Client: My target is a STAS domain-containing protein from Stutzerimonas, possibly just one domain of it: MSEVNKRTCVPLEGPLTIYTAADSKAALLPLIQPELELEFDLTLVDEVDCAGLQLLILAGREAKRLGGQLILTHHSPAVIAALELSGLGSVLGNPSANGQLAGEAS

My starting binder is this nanobody: EVQLVESGGGLVQAGGSLRLSCVASGIGAGLKVMAWYRQPPGNERDWVATIYRKITKYADSVKGRFTVSRDNAKNTLYLQMNSLEPEDTATYYCWDVTRNIWGQGTLVTVSS

Here is the predicted structure of the unmutated complex.
């Protein structure tokens, strides 16, 4: 049923960096639940580094492990730049191609 | 230990408004990532809106008509529903996404 908006969309904000990683992990990983279709809206993520990208990878892997899915959308310029520098665009999704997180099975 | 109770549902004519409340109670009941869902009769639950900190996101079908808000002092989540249409008829649930706790639901019926 529901032809629209089956995923729960959670808007993220602020930096996802080594300096925020512990707090971000504590806030975001509990949102990953069995068989849950979850979307993180990245519009307001204004700074990200390798630690932030690794957290998003971990979240995607956990979602897939639990039988659900994590989709990343609205990649901000900061997120796009970090993905380009790290080469993780195929793992975390390409905004123009898709927003799916590559987790361990993608 | 945390419990959610919705209220404010009822019968309203098309074009009308309702305000739903969701009160969180119990030790450690501070609001985290919260969402509203609705279940139309005979159908699955559909996502309506999410609030995290001060940032909100809405399903396209309700954008511009519904507003989610929260009162952290009262541990209460609100859904203001304006310009209601019969298609909005559903049982509305609040969901503490962080804790994976659902309320019991409150029925909204919009008559033409």
């Amino acid at each position: 049923m529901s032809e629209v908006n089956k995923r729960t969309c959670v808007p993220l904000e602020g930096p996802l960096t080594i300096y925020t990683a512990a707090d971000s992990k504590a806030a975001l990983l509990p949102l990953i639940q069995p068989e849950l279709e979850l979307e993180f809206d990245l519009t307001l993520v204004d700074e990200v580094d390798c630690a932030g990208l690794q957290l998003l990878i971990l979240a995607g892997r956990e979602a897939k492990r639990l039988g659900g899915q994590l989709i990343l959308t609205h990649h901000s310029p900061a997120v796009i730049a970090a993905l380009e520098l790290s080469g993780l665009g195929s793992v975390l999704g390409n905004p123009s191609a898709n927003g799916q997180l590559a987790g361990e099975a993608s | 230990e945390v419990q959610l109770v919705e209220s404010g549902g009822g019968l309203v004519q098309a074009g009308g408004s309702l305000r739903l409340s969701c009160v969180a109670s119990g030790i450690g009941a501070g609001l985290k990532v919260m969402a509203w869902y609705r279940q139309p009769p005979g159908n699955e639950r559909d996502w309506v809106a999410t609030i995290y900190r001060k940032i909100t996101k809405y399903a396209d079908s309700v954008k511009g008509r519904f507003t989610v808000s929260r009162d952290n002092a009262k541990n209460t989540l609100y859904l203001q529903m304006n310009s209601l249409e019969p298609e909005d008829t559903a049982t509305y649930y609040c969901w503490d996404v962080t804790r994976n706790i659902w309320g019991q639901g409150t029925l909204v019926t919009v008559s033409s």

Where does it sit?

Consultant: It covers the target's N5 to E13 stretch, which includes a strand, along with L31, Q33, L36, D41 and L44. The binder's framework and CDR2 follow that stretch, while CDR3 meets target L31, Q33 and L36. Numbering runs sequentially along each chain rather than by an antibody scheme. All structures and binding effects here are computed and would need experiments to confirm them.

Client: What does T98I do in the binder's CDR3?

Consultant: The predicted effect is negative. T98 only grazes target P30 and L31, and with isoleucine the model cannot place the binder reliably. A larger, wholly nonpolar side chain may fit poorly at this edge.

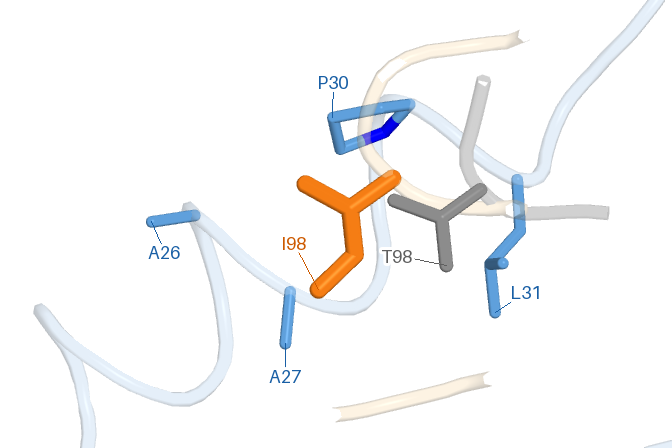
T98I near target A26, A27, P30 and L31, with the old side chain gray, the new one orange and target residues blue. Only one of the repeated predictions is pictured each time, with dashes for its possible hydrogen bonds; some don't hold up in repeat predictions, and the text doesn't count them.

Client: And N100Q, in the same loop?

Consultant: It is expected to reduce affinity. N100 lies against target Q33 and hydrogen-bonds to it, whereas the variant has no dependable pose. Glutamine keeps the amide, so its extra length may be the difficulty.

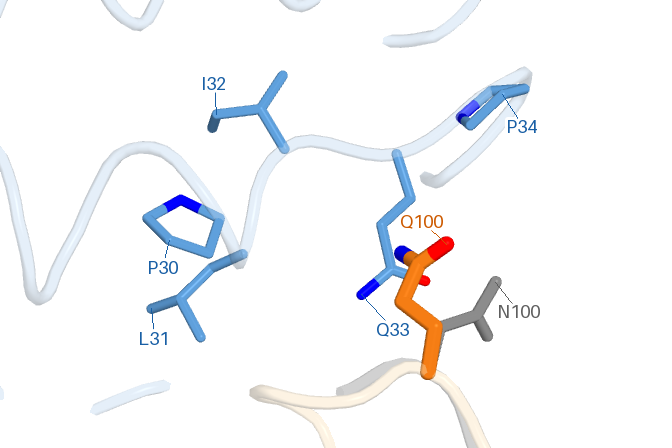
N100Q laid onto the earlier design's pose, near target P30, L31 and Q33.

Client: What about A59E in CDR2?

Consultant: The predicted effect is neutral, so the parent sequence stays. Alanine touches target N5, while glutamate finds no lasting partner. Elsewhere, binder Y37 picks up target V4. The N5 contact appears dispensable.

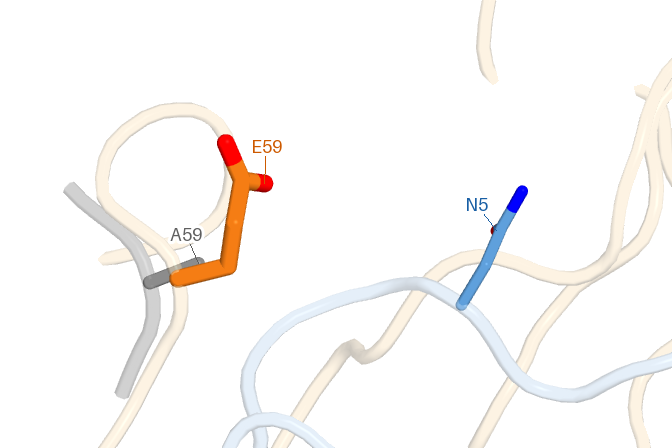
A59E beside target N5.

Client: How does V33I in CDR1 fare?

Consultant: It is less likely to bind, by the model. Binder V33 nestles against target V10 and L31, and isoleucine leaves the binding position uncertain. That suggests little spare room in this hydrophobic patch.

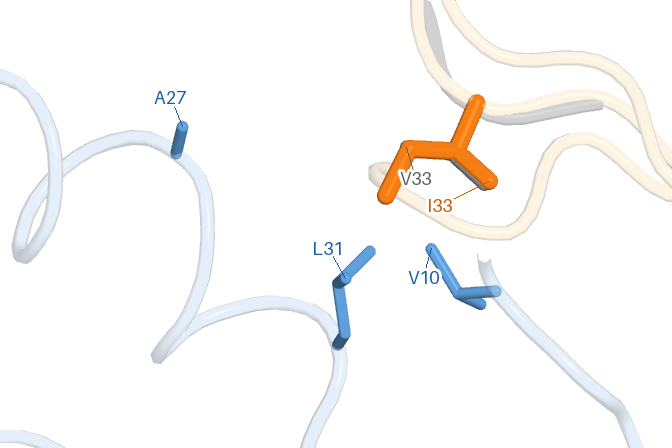
V33I laid onto the earlier design's pose, near target V10, A27 and L31.

Client: What happens with I55L in CDR2?

Consultant: This is expected to enhance affinity, and the variant becomes the parent sequence. Leucine keeps isoleucine's contacts with target P11, E13 and L44 and adds L12, although binder R53 loses its packing against E13. The two side chains are the same size, so leucine's branching, farther from the backbone, probably suits this surface better.

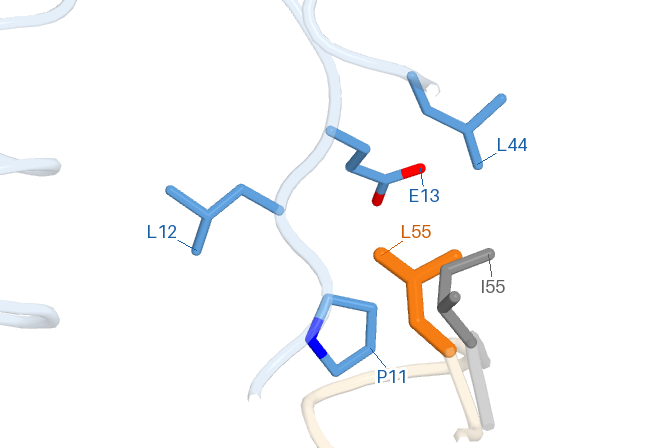
I55L among target P11, L12, E13 and L44.

Client: With leucine in place, what about V33F?

Consultant: The predicted effect is strongly negative. Valine's fit against target V10 and L31 gives way to a complex the model cannot settle. An aromatic ring plausibly crowds a spot where even isoleucine is unfavorable.

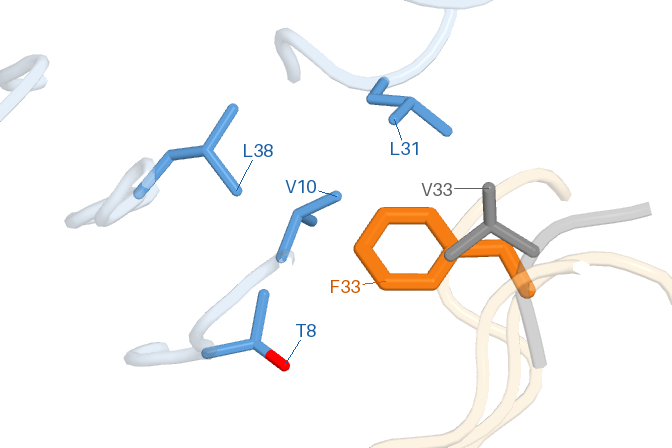
V33F near target T8, V10, L31 and L38.

Client: And T98S?

Consultant: The model makes this variant more likely to bind, so it is the new parent sequence. In the preceding parent, T98 makes a backbone hydrogen bond to target Q33. Serine merely brushes P30, L31 and Q33, while binder W95 regains a Q33 contact seen in the starting design. Dropping a methyl group may let the loop settle, but the contacts do not clearly explain the gain.

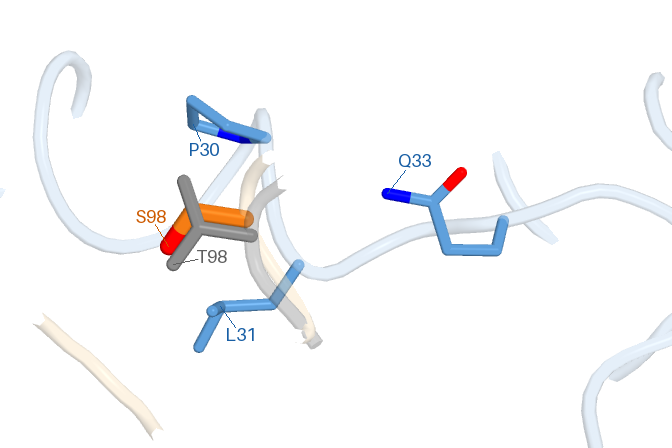
T98S beside target P30, L31 and Q33.

Client: What does the combination Y52L/K57I/W95Q/S98V do?

Consultant: It is expected to reduce affinity sharply. In the parent sequence, Y52 rests on target V10 and L12, K57 lies along C9 and P11 with a salt bridge to D41, W95 covers Q33 and L36, and S98 makes only light contact. The variant has no reliable pose. Losing aromatic surface and a charge pair could both matter, but no single substitution can be blamed.

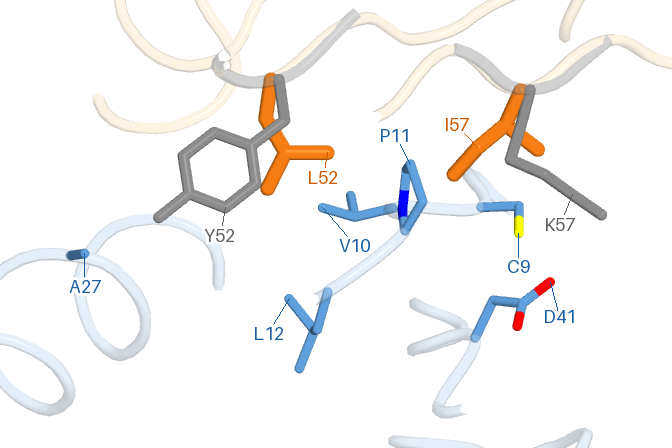
K57I and Y52L laid onto the earlier design's pose, near target V10, P11, L12 and D41.

Client: How about A29S/Y52R/K57R/V97I?

Consultant: The predicted effect is positive, and all four substitutions enter the parent sequence. At binder position 52, arginine trades tyrosine's contacts with target V10 and L12 for packing against P11 and a hydrogen bond to its backbone. R57 preserves the C9 and P11 contacts and the D41 salt bridge. I97, like valine, touches target L31 and bonds to Q33 through its backbone. Position 29 has no lasting contact either way.

Elsewhere, binder S98 settles against target P30, and L55 loses L12. The new hydrogen bond is a plausible contributor, but the credit belongs to the set.

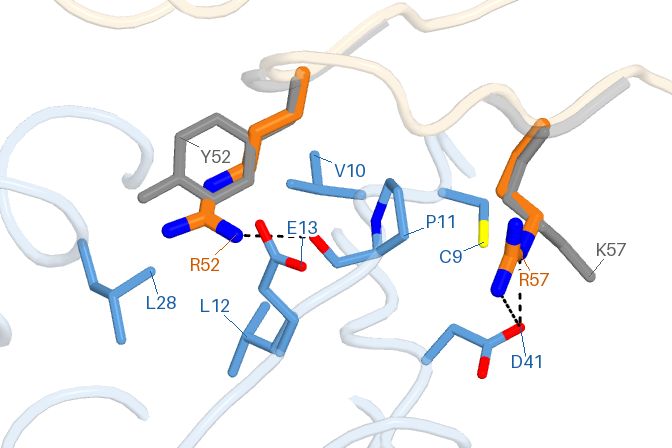
Y52R and K57R near target C9, V10, P11, L12 and D41.

Client: From there, what about L55R/R57M/W95I/I97T?

Consultant: That variant is much less likely to bind, by the model, and its placement is unresolved. It replaces L55 against target P11, E13 and L44, removes the charge that pairs with D41, and shrinks the side chains meeting Q33, L36 and L31. Disturbing CDR2 and CDR3 together may be too much, though their shares cannot be separated.

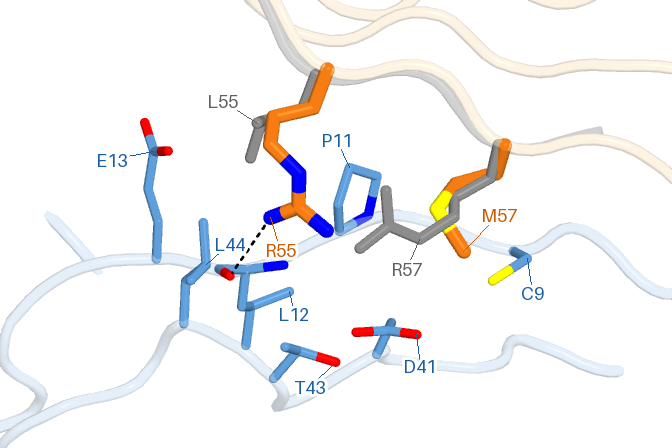
L55R and R57M near target P11, E13, D41 and L44.

Client: What is the effect of R53K in CDR2?

Consultant: Predicted affinity is essentially unchanged, and the parent sequence keeps arginine. Both residues form a salt bridge with target E13, so either positive side chain seems to serve.

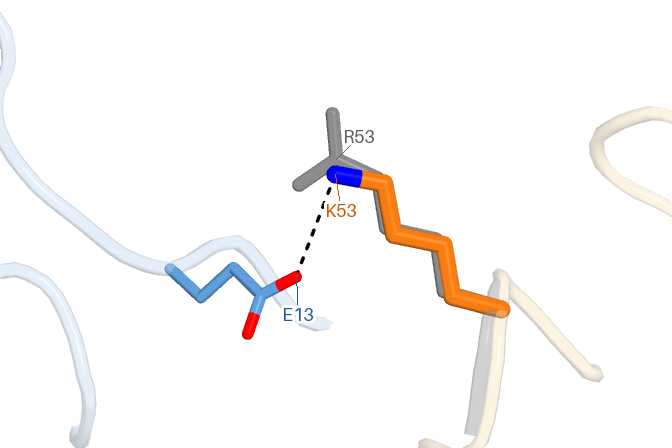
R53K beside target E13.

Client: And T50N, also in CDR2?

Consultant: A large reduction in affinity is expected. Threonine hydrogen-bonds to the backbone of target C9 and fits against C9 and V10. Asparagine keeps that bond and adds one to T8, but loses the packing. Binder R52 also loses its packing against target P11, as does S98 against P30. Close fit along the strand seems to matter more than an extra polar contact.

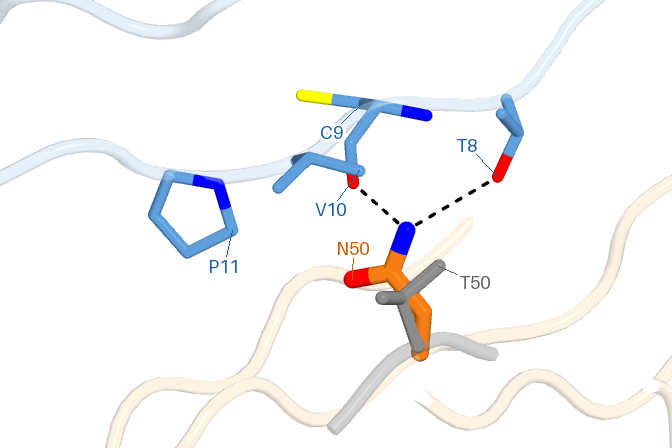
T50N along target T8, C9, V10 and P11.

Client: How does R52Q/R53F/S98A/N100W come out?

Consultant: Its predicted effect is markedly negative. The parent sequence uses these positions for the bond to target P11's backbone, the E13 salt bridge, the P30 contact and a hydrogen bond to Q33. No trustworthy pose emerges for the variant. Putting bulky aromatics beside polar partners may contribute, but the substitutions are not isolated.

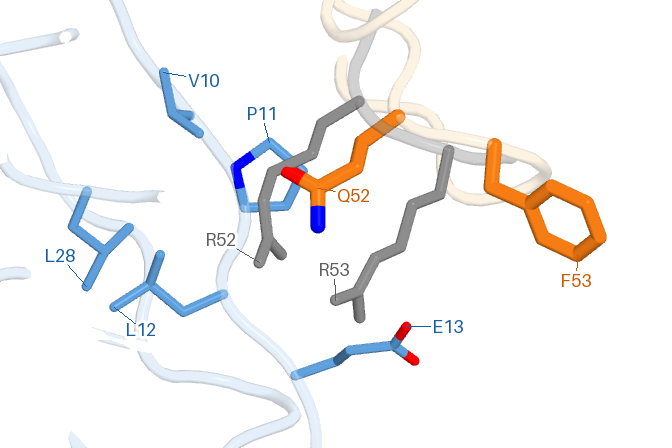
R52Q and R53F near target P11, L12 and E13.

Client: What does V33I do in the current parent sequence?

Consultant: It is again expected to reduce affinity. This time isoleucine is placed against target V10 and L31, just as valine is, so the contacts alone do not explain the loss. Together with the phenylalanine result, it suggests a space best filled by valine.

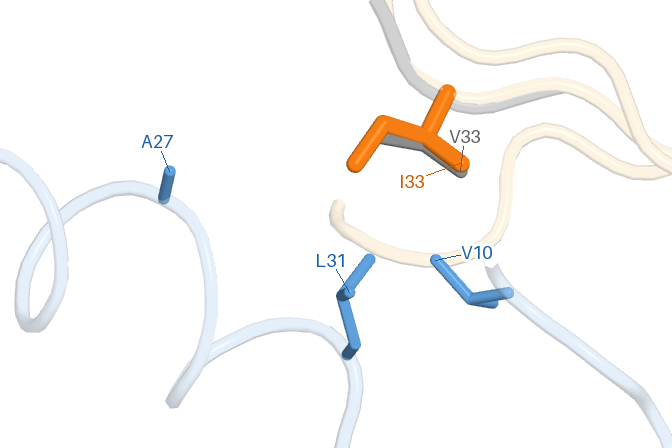
V33I near target V10, A27 and L31.

Client: What about N100A?

Consultant: The model finds it about as likely to bind, and asparagine stays. Alanine gives up the hydrogen bond to target Q33 and hardly reaches that residue. The bond therefore seems optional, which fits the idea that glutamine's earlier penalty comes from its length.

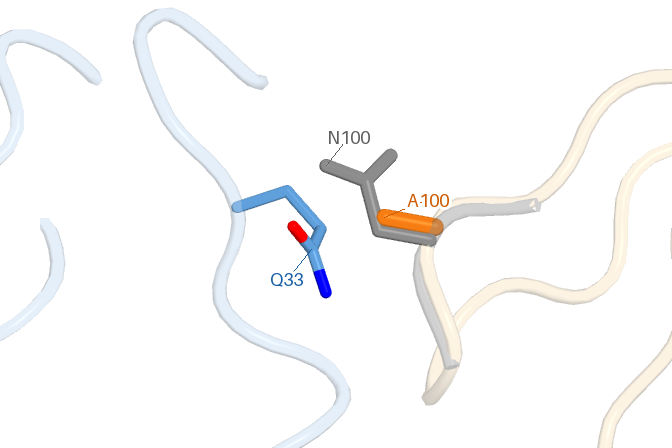
N100A beside target Q33.

Client: And S98D?

Consultant: The predicted effect is neutral, leaving serine in the parent sequence. Serine rests against target P30, while aspartate skims A27, P30, L31 and Q33. This edge apparently tolerates a short polar side chain, even a charged one.

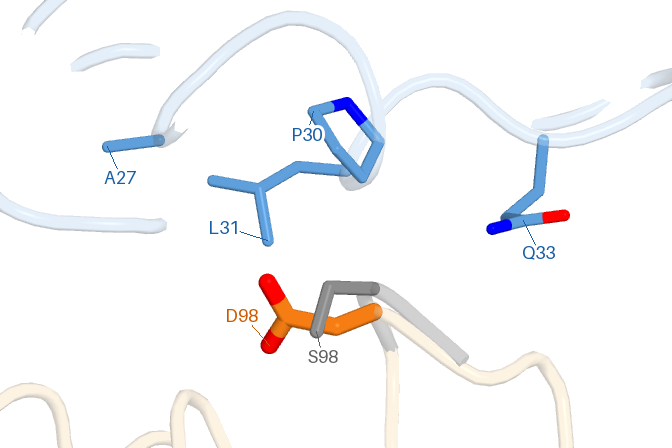
S98D near target A27, P30, L31 and Q33.

Client: What do you make of R53D/L55Y/R57N/S98M?

Consultant: It is far less likely to bind, by the model. D53 loses the salt bridge to target E13, although binder R52 now forms one. N57 still touches target C9 and P11, but offers D41 a hydrogen bond in place of a salt bridge. Y55 keeps leucine's partners, and M98 adds target L31 to P30. With so much packing retained, the loss of positive charge facing E13 and D41 is a reasonable suspect, though an unproven one.

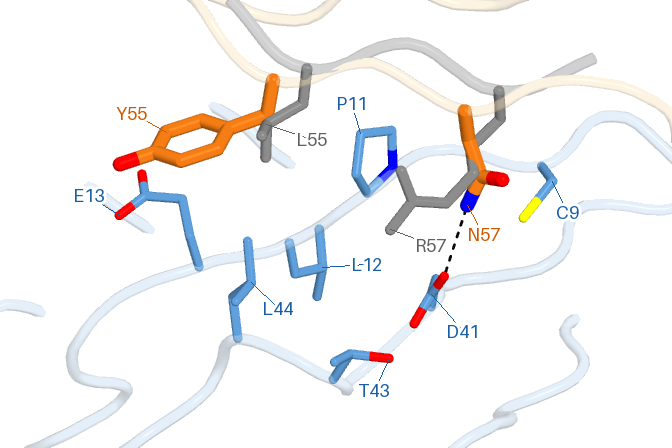
L55Y and R57N near target P11, E13, D41 and L44.

Client: How does T50M behave?

Consultant: The predicted effect is severely negative. Threonine's bond to the target C9 backbone and its fit against C9 and V10 give way to an uncertain pose. Methionine is longer and has no hydroxyl. Considering asparagine too, this position seems to need both compact shape and hydrogen bonding.

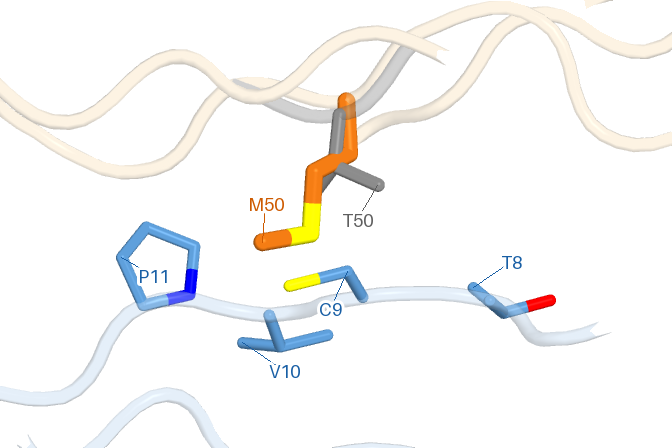
T50M laid onto the earlier design's pose, along target T8 to P11.

Client: And R52Y/T56K/R57G/S98T?

Consultant: Affinity is expected to fall substantially. Y52 spreads over target V10, L12, A27 and L28 but lacks arginine's bond to the P11 backbone. G57 gives up the D41 salt bridge and the C9 contact. It only grazes P11, as does K56, which replaces a threonine with no lasting partner. T98 keeps target P30.

Binder R53 also loses its salt bridge to target E13, and L55 trades L44 for L12. The added hydrophobic contact apparently fails to offset these losses, though no one substitution is shown to be responsible.

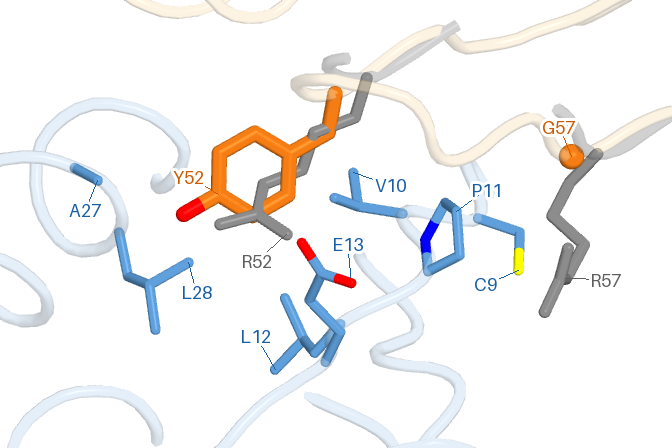
R52Y and R57G near target V10, P11, L12, A27 and L28.

Client: Which design comes out best overall?

Consultant: The one carrying A29S/Y52R/I55L/K57R/V97I/T98S. It has a confidently modelled interface and is predicted to be much more likely to bind than the starting nanobody.

Its sequence is: EVQLVESGGGLVQAGGSLRLSCVASGIGSGLKVMAWYRQPPGNERDWVATIRRKLTRYADSVKGRFTVSRDNAKNTLYLQMNSLEPEDTATYYCWDISRNIWGQGTLVTVSS

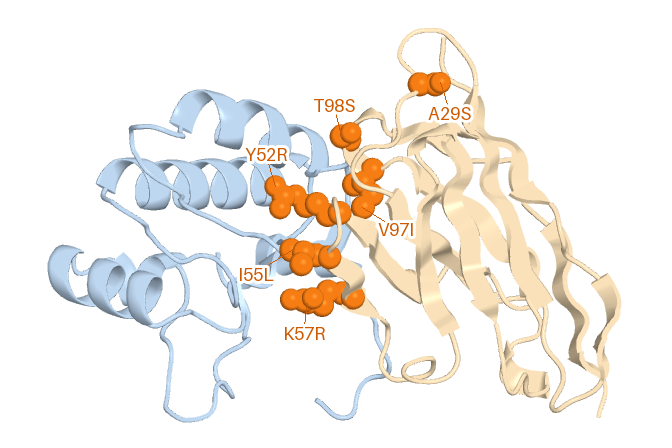
The whole final complex, with the target pale blue, the binder pale orange and side chains that differ from the start as orange spheres.

Client: So what does this target want from a binder?

Consultant: The predictions favor a close fit along the target's T8 to E13 stretch. That means a compact threonine at binder position 50, bonding to the C9 backbone, valine at 33 against V10 and L31, and leucine at 55 against P11 and L44. Framework Y37 and W47 also meet this stretch, though neither is varied.

They also favor positive side chains in CDR2: arginine or lysine at 53 for target E13, and arginines at 57 for D41 and at 52 for the P11 backbone. The support for those last two comes only from combined substitutions. The same caution applies in CDR3 to W95 against target Q33 and L36, and to I97 against L31. Position 98 does best small and polar, while 59 accepts glutamate and 100 accepts alanine.

By the model, the things to avoid are extra bulk at binder position 33, asparagine or methionine at 50, isoleucine at 98, glutamine at 100, and combinations that strip away the positive charges facing target E13 and D41.